# Designing an antibody Fv against a DUF2255 family protein

The target is a DUF2255 family protein from Hamadaea: MLHRFTERQVCELRFRARRSGREVVLPVMYAQHDGTVVILVGRSDRKRWWRTFTRPRRVEVSLNGTACEGTGRVVRPGTPTRAVAARIYGSRFPHVRVGDDPMVVIDLDPAP

The starting binder is an antibody Fv: VH: QVQLQQSGPELEKPGASVKISCKASGYTSTSDFINWVKQSHGKSLEWIGLINLKTGEKSYNQKFRGKATLTVDKSSSTAYMDLLSLTSEDSAVYFCARADYDSNKEAYWGSGTPVTVSS VL: DIELTQSPAIMSASPGEKVTMTCSASSSVPFVHWYQQKSGTSPKRWIYDTSNLASGVPGRFSGSGSGNSYSLTISSVEAEDDATYYCQQDVSFPFTFGSGTKVEIK

A model of the two together, with the target as the first chain:
Amino acid sequence: MLHRFTERQVCELRFRARRSGREVVLPVMYAQHDGTVVILVGRSDRKRWWRTFTRPRRVEVSLNGTACEGTGRVVRPGTPTRAVAARIYGSRFPHVRVGDDPMVVIDLDPAP
Amino acid sequence: QVQLQQSGPELEKPGASVKISCKASGYTSTSDFINWVKQSHGKSLEWIGLINLKTGEKSYNQKFRGKATLTVDKSSSTAYMDLLSLTSEDSAVYFCARADYDSNKEAYWGSGTPVTVSS
Amino acid sequence: DIELTQSPAIMSASPGEKVTMTCSASSSVPFVHWYQQKSGTSPKRWIYDTSNLASGVPGRFSGSGSGNSYSLTISSVEAEDDATYYCQQDVSFPFTFGSGTKVEIK
């Protein structure tokens, strides 16, 4: 479990798994621009959590100790939304090539 | 070496349509998009939209919805833009520009297609 | 839409002078790109991700900034720098360009 108060490159996701309905909590590396959080799923063939987001799903994101709610979804390679997600992610992690790895985009709810 | 070849200048009457082509050479991937940009009188640059050469997925600037239609021929790696119902305000140079969105390093522009709408 | 406002619209400089132009974004962006366009030609990517020089761009060019404010600087202008320079954002649809800064070398 990643220690959340000092890790600015990591957020914590909290959501319910599609099939089981169980709560999933995991840390991920992320990049952000305004209300958009982008996540690259490395080694996606070894992970199943991102498959919950093949359809839009509610998710809680803990950013620097502050819980925010939003809607997460997988963005497919070759779509305009994926192009922007890759730009945002690459601005924070400039030596990472996104390739065809899955990306999850979370649109945070507007602040009250 | 030329990466994008655009079709030649167009002279049309009001109300006509034109189809502009942009052929990409070299290797492309799912992260490569063709952007279309309008330049009036060599001053302002307006983004029209983009289209993916491999998937045909596209996004338009709302200002150009109904004016521009973007398509691709995937087999020839050629992007097309149709301009509809031409008016004198459509007179401009139209550029295509290739950007690889997996990397910010390079963006290549075509030489531009001048479109002149008489009267 | 994110409006990019460039200043000045036109400037004159003599060879050897330092020039700086700015690009202000109406909403914060993580970076901008800069293009050089010479009369009668297509734009060329000149600086990407705020500060990285594109291939073949002379070292006298630099870019900086963050958030809402970005700049392009030429440390010692040369005659070949006579061109219009545009900033661009490509992180929020619709993508937008600045209105341009025309640099005239005297």
């Amino acid at each position: 479990m990643l220690h959340r108060f000092t890790e600015r490159q990591v957020c914590e996701l909290r959501f319910r798994a599609r099939r089981s309905g169980r709560e999933v909590v995991l840390p991920v590396m992320y990049a952000q621009h305004d209300g958009t959080v982008v996540i690259l799923v490395g080694r996606s063939d070894r992970k199943r959590w991102w498959r919950t987001f093949t359809r839009p799903r509610r998710v809680e994101v803990s950013l620097n100790g502050t819980a925010c709610e939003g809607t997460g979804r997988v963005v497919r390679p070759g779509t305009p939304t994926r192009a922007v997600a890759a730009r945002i992610y690459g601005s924070r992690f400039p030596h990472v090539r996104v390739g065809d790895d899955p990306m999850v985009v979370i649109d945070l709810d507007p602040a009250p | 070496q030329v990466q994008l070849q655009q079709s030649g200048p167009e002279l049309e009457k009001p109300g006509a349509s034109v189809k502009i082509s942009c052929k990409a050479s070299g290797y492309t991937s799912t992260s490569d998009f063709i952007n279309w940009v309008k330049q009036s009188h060599g001053k302002s640059l307006e983004w029209i939209g983009l289209i993916n050469l491999k998937t045909g997925e596209k996004s338009y600037n709302q200002k150009f919805r109904g004016k521009a239609t973007l398509t691709v021929d995937k087999s020839s790696s050629t992007a097309y833009m149709d301009l509809l119902s031409l008016t004198s305000e459509d007179s401009a140079v139209y550029f295509c520009a290739r950007a690889d969105y997996d990397s910010n390093k390079e963006a290549y522009w075509g030489s531009g297609t001048p479109v002149t709408v008489s009267s | 839409d994110i409006e990019l406002t460039q200043s000045p619209a036109i400037m004159s400089a003599s060879p050897g002078e330092k020039v700086t132009m700015t690009c202000s974004a109406s909403s914060s962006v993580p970076f901008v790109h800069w293009y050089q366009q010479k009369s009668g030609t297509s734009p060329k990517r000149w600086i990407y991700d705020t500060s990285n020089l594109a291939s073949g761009v002379p070292g006298r060019f630099s870019g900086s900034g963050s958030g809402n404010s970005y700049s392009l600087t030429i440390s010692s202008v040369e005659a070949e720098d006579d061109a219009t320079y545009y900033c661009q954002q490509d992180v929020s649809f619709p993508f937008t360009f600045g209105s341009g800064t025309k640099v005239e070398i005297k």

Binder residues are marked HC (heavy chain) or LC (light chain) and numbered sequentially along each chain. Unmarked residues belong to the target.

The site centres on a helix carrying Pro80, Ala83, Val84, Arg87 and Ser91. Around it lie the loop from Arg76 to Thr79, a second loop from Arg97 to Asp100, and His33 on a strand. Each variant is compared with the working design, the best so far. All structures and outcomes are computed, and none is confirmed by experiment.

## 1. HC Phe33Tyr

This mutation in CDR-H1 is predicted to be very harmful. The phenylalanine lies against Gly78, Thr79, Pro80 and Ala83, whereas tyrosine keeps only Thr79 and Pro80. The binder shifts, and HC Thr30 loses its hydrogen bond to Asp100. This snug spot probably has no room for a hydroxyl.

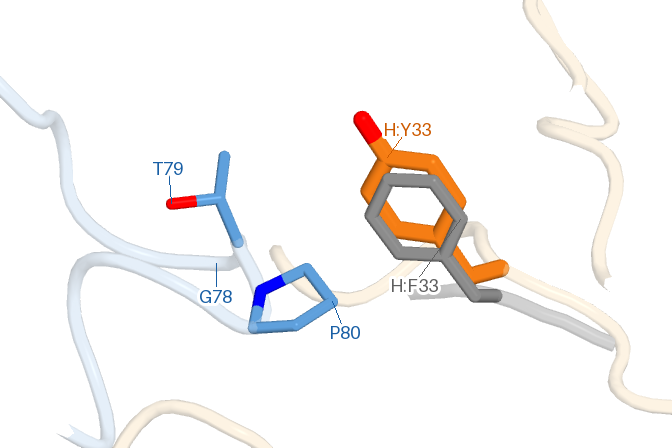
HC Phe33Tyr by Gly78, Thr79 and Pro80, with the old binder laid onto the new pose, the old side chain gray, the new one orange and target residues blue. The close-ups each come from a single predicted structure, whose polar contacts are dashed; some don't hold up in repeat predictions, and the text doesn't count them.

## 2. HC Ser59Thr, LC Phe93Trp and LC Phe95Gly

The combination is predicted to be very harmful. The original residues cover Pro80 and Val84, and the variant has no reliable docking position. Enlarging one CDR-L3 ring while removing the other may spoil this hydrophobic fit.

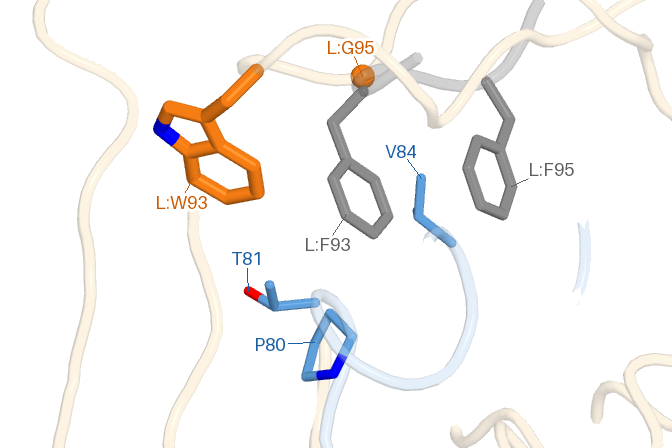
LC Phe93Trp and LC Phe95Gly near Pro80, Thr81 and Val84.

## 3. HC Glu57Asp

Shortening this CDR-H2 acid is predicted to be harmless, though no improvement. Aspartate stays against Gly78 and Thr79 and adds a salt bridge to Arg76, without evident benefit. The working design keeps glutamate.

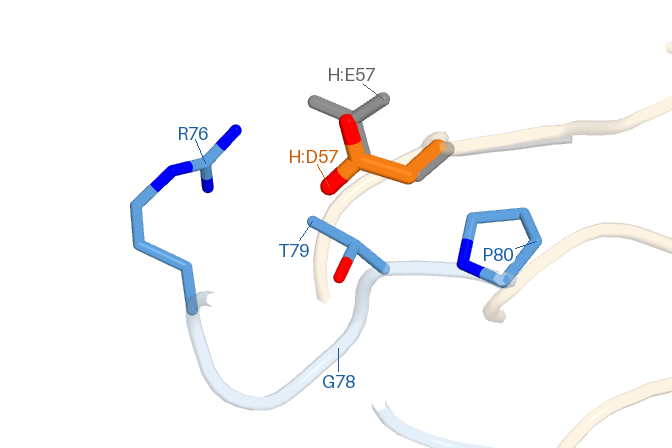
HC Glu57Asp beside Arg76, Gly78, Thr79 and Pro80.

## 4. HC Thr30Ser, HC Asn52Ser and HC Asp102Asn

Together these are predicted to be helpful, and all three enter the working design. HC Ser30 preserves the hydrogen bonds to Gly78 and Asp100 and also meets Pro77, while HC Ser52 only grazes Gly78. In CDR-H3, HC Asn102 gives up the salt bridge to Arg97 and a hydrogen bond to Val98, but still rests on Val98 and bonds to the Gly99 backbone. A neutral amide may sit more comfortably near Asp100, although no single mutation can be credited.

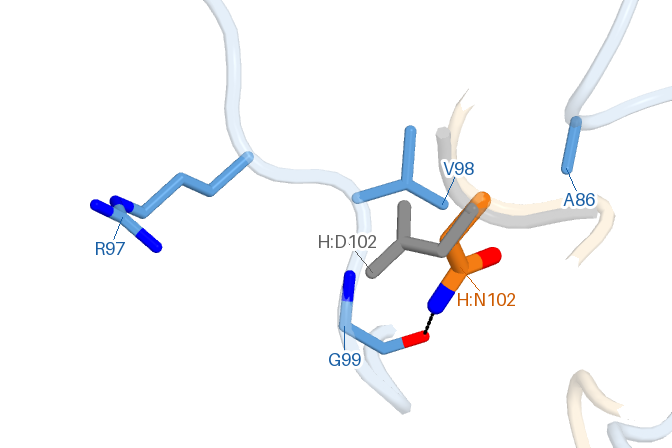
HC Asp102Asn near Ala86, Arg97, Val98 and Gly99.

## 5. HC Glu57His and LC Asp49Gln

This pair is predicted to be very harmful. Previously HC Glu57 lies along Gly78 and Thr79 and LC Asp49 brushes Ser91; now the binder cannot be placed with confidence. Removing two acids may be costly against an arginine-rich surface.

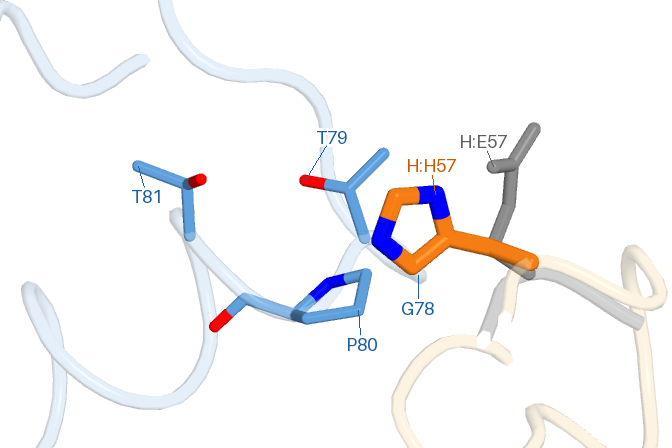
HC Glu57His near Gly78, Thr79 and Pro80, with the variant laid onto the earlier pose.

## 6. HC Thr55Ala and HC Asn102Met

The variant is predicted to be very harmful. Alanine still touches Gly78 but lacks the hydroxyl that bonds to its backbone. Methionine leaves Val98 and Gly99 for Arg97. Each mutation removes a hydrogen bond to exposed loop backbone, which plausibly explains the loss.

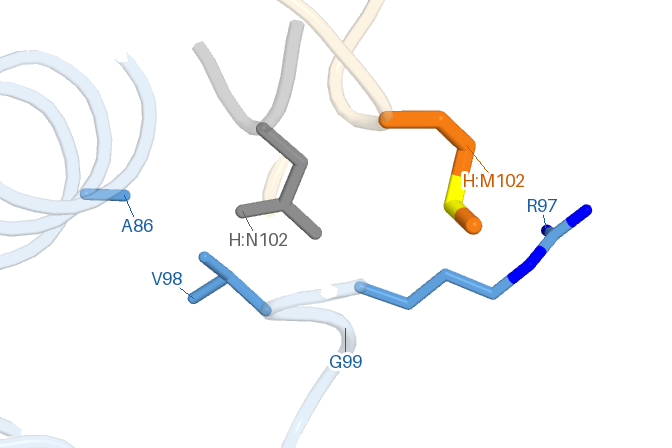
HC Asn102Met near Arg97, Val98 and Gly99.

## 7. HC Tyr101Asp, HC Asn102Lys and LC Asp49Ser

These three are predicted to be very harmful. HC Asp101 forms a salt bridge with Arg87, but the ring covering Ala83 and Arg87 is gone. Lysine loses the hold on Val98 and Gly99, while serine, like the aspartate before it, merely skims Ser91. A new charge pair apparently cannot repay these losses.

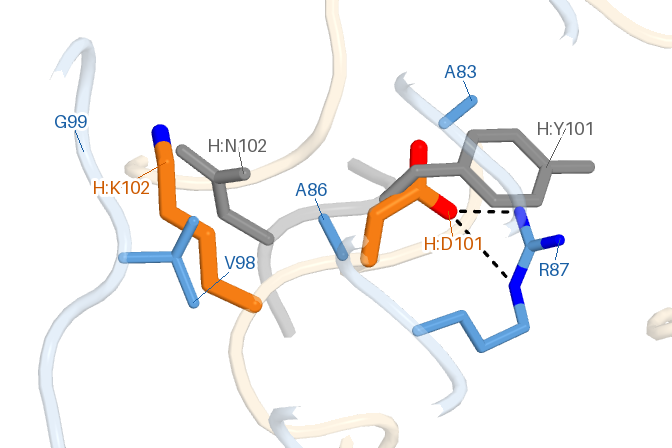
HC Tyr101Asp and HC Asn102Lys near Ala83, Arg87, Val98 and Gly99.

## 8. LC Val91Ile

The extra methylene in CDR-L3 is predicted to be harmless, with no net gain. Isoleucine keeps contact with target His33 but loses Ile88, and the LC Ser28 backbone regains a hydrogen bond to that histidine. Valine stays in the working design.

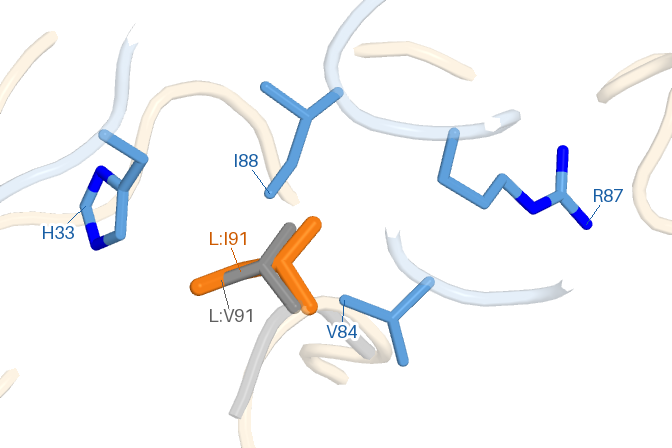
LC Val91Ile among target His33, Val84, Arg87 and Ile88.

## 9. HC Ser59Phe and LC Asp49Asn

Combined, these are predicted to be very harmful. Phenylalanine meets Pro80 just as serine does, and asparagine settles closer to Ser91. Elsewhere, hydrogen bonds from CDR-H3 to Arg87 rearrange. The contacts give no clear cause, though added bulk or lost charge could contribute.

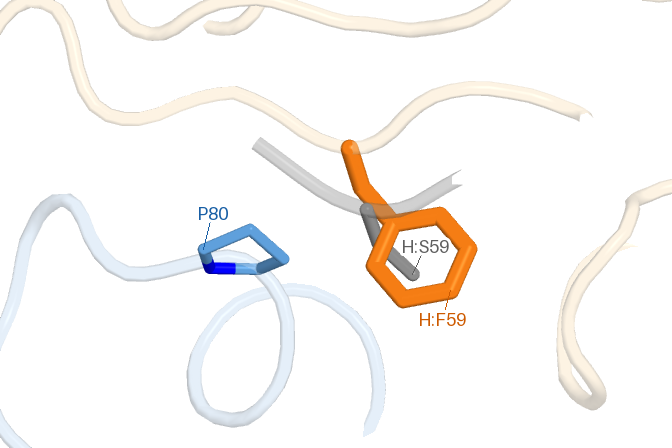
HC Ser59Phe beside Pro80.

## 10. HC Asn104Pro and LC Val91Ile

This pairing is predicted to be helpful and becomes the working design. Proline loses the asparagine's hydrogen bond to Arg87 but stays against it, and isoleucine moves from target His33 to Val84 while keeping Ile88. Arg87 now forms a salt bridge with LC Asp49 and is no longer near the like-charged LC Arg45. Since isoleucine alone is neutral, the gain probably depends on proline, which may stiffen CDR-H3 and redirect Arg87.

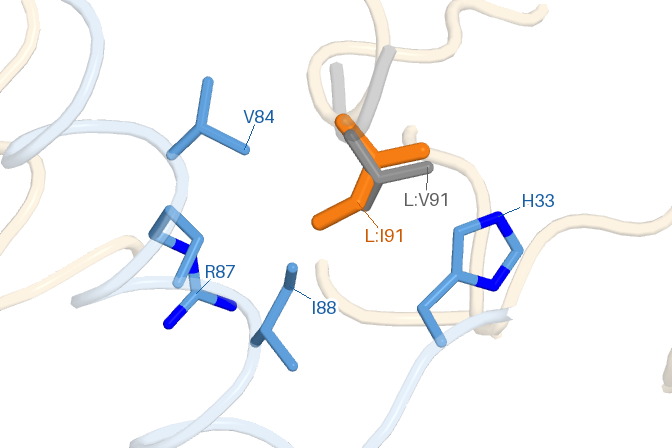
LC Val91Ile with target His33, Val84, Arg87 and Ile88.

## 11. HC Asn102Gly, LC Val29His and LC Asp90Tyr

The set is predicted to be very harmful. Glycine loses the bond to Gly99 and scarcely reaches Val98. LC His29 gains a backbone hydrogen bond to target His33, and LC Tyr90 leans on Arg87, which LC Phe31 no longer touches. Losing both the amide and an acid near Arg87 may outweigh the new contacts.

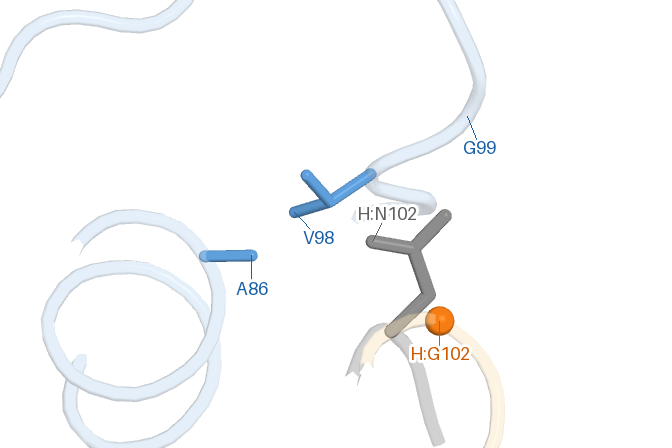
HC Asn102Gly near Ala86, Val98 and Gly99.

## 12. HC Tyr101Leu and HC Asn102Tyr

These neighbouring mutations are predicted to be very harmful. Leucine retains Arg87 but not Ala83. The new tyrosine spreads over Arg97, Val98 and Gly99 without the hydrogen bond to Gly99, suggesting that broader contact is a poor substitute for a well-placed polar group.

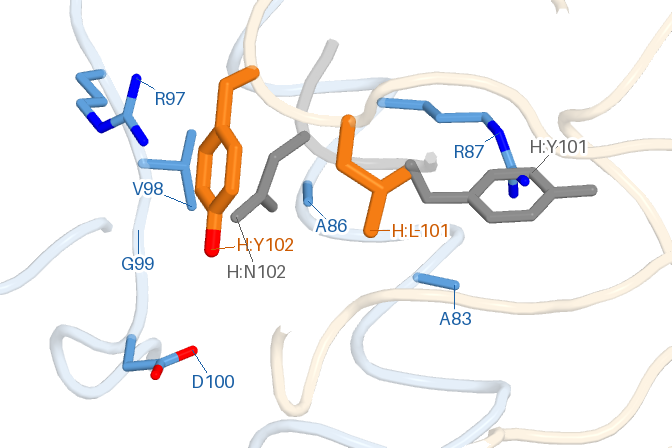
HC Tyr101Leu and HC Asn102Tyr near Ala83, Arg87, Arg97, Val98 and Gly99.

## 13. LC Phe31Val

Trimming this CDR-L1 side chain is predicted to be helpful, and the working design adopts it. Valine keeps Ser91 and releases Arg87, which now hydrogen-bonds to LC His33 and lies against LC Asp90. Removing the ring seems to give the arginine better access to polar partners.

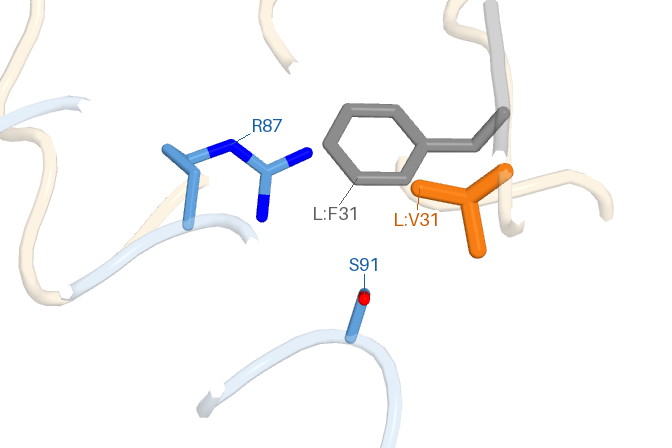
LC Phe31Val beside Arg87 and Ser91.

## 14. LC Asp49Leu

This CDR-L2 mutation is predicted to be very harmful. Leucine exchanges the salt bridge to Arg87 for glancing contacts. The arginine also loses its bond to LC His33 and again lies near LC Arg45. Every variant lacking this aspartate fares badly, so its negative charge probably matters.

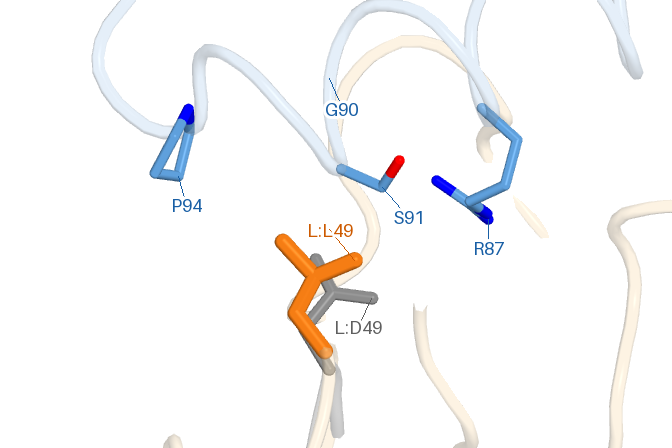
LC Asp49Leu near Arg87, Gly90, Ser91 and Pro94.

## 15. HC Tyr101Phe, LC Ile91Val and LC Phe93Gly

Taken together, these are predicted to be very harmful. Phenylalanine preserves the contacts with Ala83 and Arg87, and valine trades Arg87 for Ile88. Glycine leaves Pro80 and Val84 without their shared aromatic partner, a likely but unisolated cause. The bond from LC His33 to Arg87 also disappears.

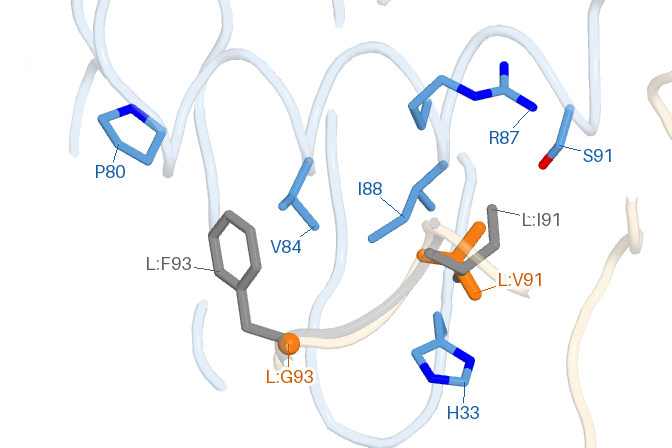
LC Ile91Val and LC Phe93Gly near target His33, Pro80, Val84, Arg87 and Ile88.

## 16. HC Ser30Thr, HC Tyr101Arg and LC Asp90Glu

This variant is predicted to be harmful. Threonine loses Pro77, while glutamate preserves the salt bridge to Arg87. HC Arg101 bonds to the Gly90 backbone but abandons Ala83, and its positive charge may be unwelcome beside Arg87.

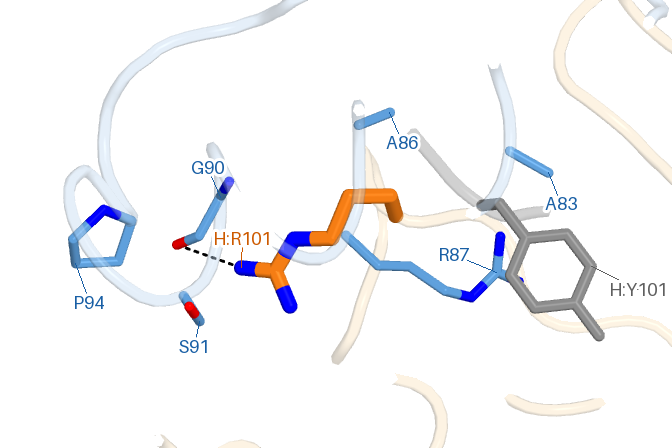
HC Tyr101Arg near Ala83, Arg87 and Gly90.

## What the target wants

The best design is variant 13, predicted to be far better than the start. It carries HC Thr30Ser, HC Asn52Ser, HC Asp102Asn, HC Asn104Pro, LC Phe31Val and LC Val91Ile.

Its sequence is: VH: QVQLQQSGPELEKPGASVKISCKASGYTSSSDFINWVKQSHGKSLEWIGLISLKTGEKSYNQKFRGKATLTVDKSSSTAYMDLLSLTSEDSAVYFCARADYNSPKEAYWGSGTPVTVSS VL: DIELTQSPAIMSASPGEKVTMTCSASSSVPVVHWYQQKSGTSPKRWIYDTSNLASGVPGRFSGSGSGNSYSLTISSVEAEDDATYYCQQDISFPFTFGSGTKVEIK

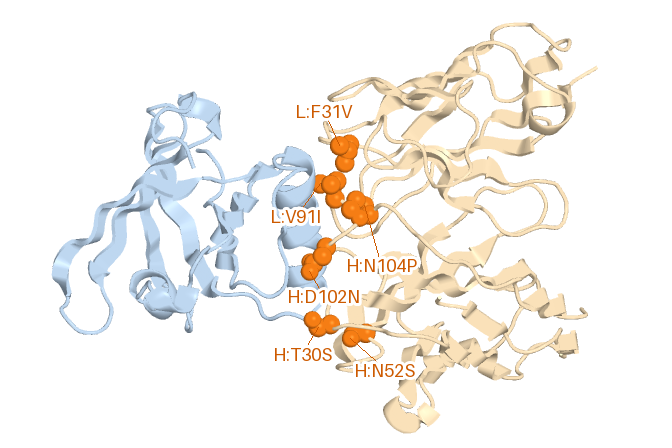
The final complex, with the target pale blue, the binder pale orange and side chains that differ from the start as orange spheres.

The predictions favor a polar pocket for Arg87, built from LC Asp49, LC Asp90 and LC His33, with HC Pro104 alongside and a small side chain at LC position 31. They favor aromatic cover for the helix: HC Phe33 over Pro80 and Ala83, HC Tyr101 over Ala83 and Arg87, and LC Phe93 and LC Phe95 over Val84.

At the loops, they favor compact hydrogen-bonding residues, with HC Ser30 and HC Thr55 at Gly78 and HC Asn102 at Gly99. Either acid suits HC position 57, near Arg76.

The clearest things to avoid are a hydroxyl on HC Phe33 and loss of the acid at LC position 49. Stripping the CDR-L3 rings, or putting a long, bulky or glycine residue at HC position 102, also looks unfavorable, though those changes are tested only in combination.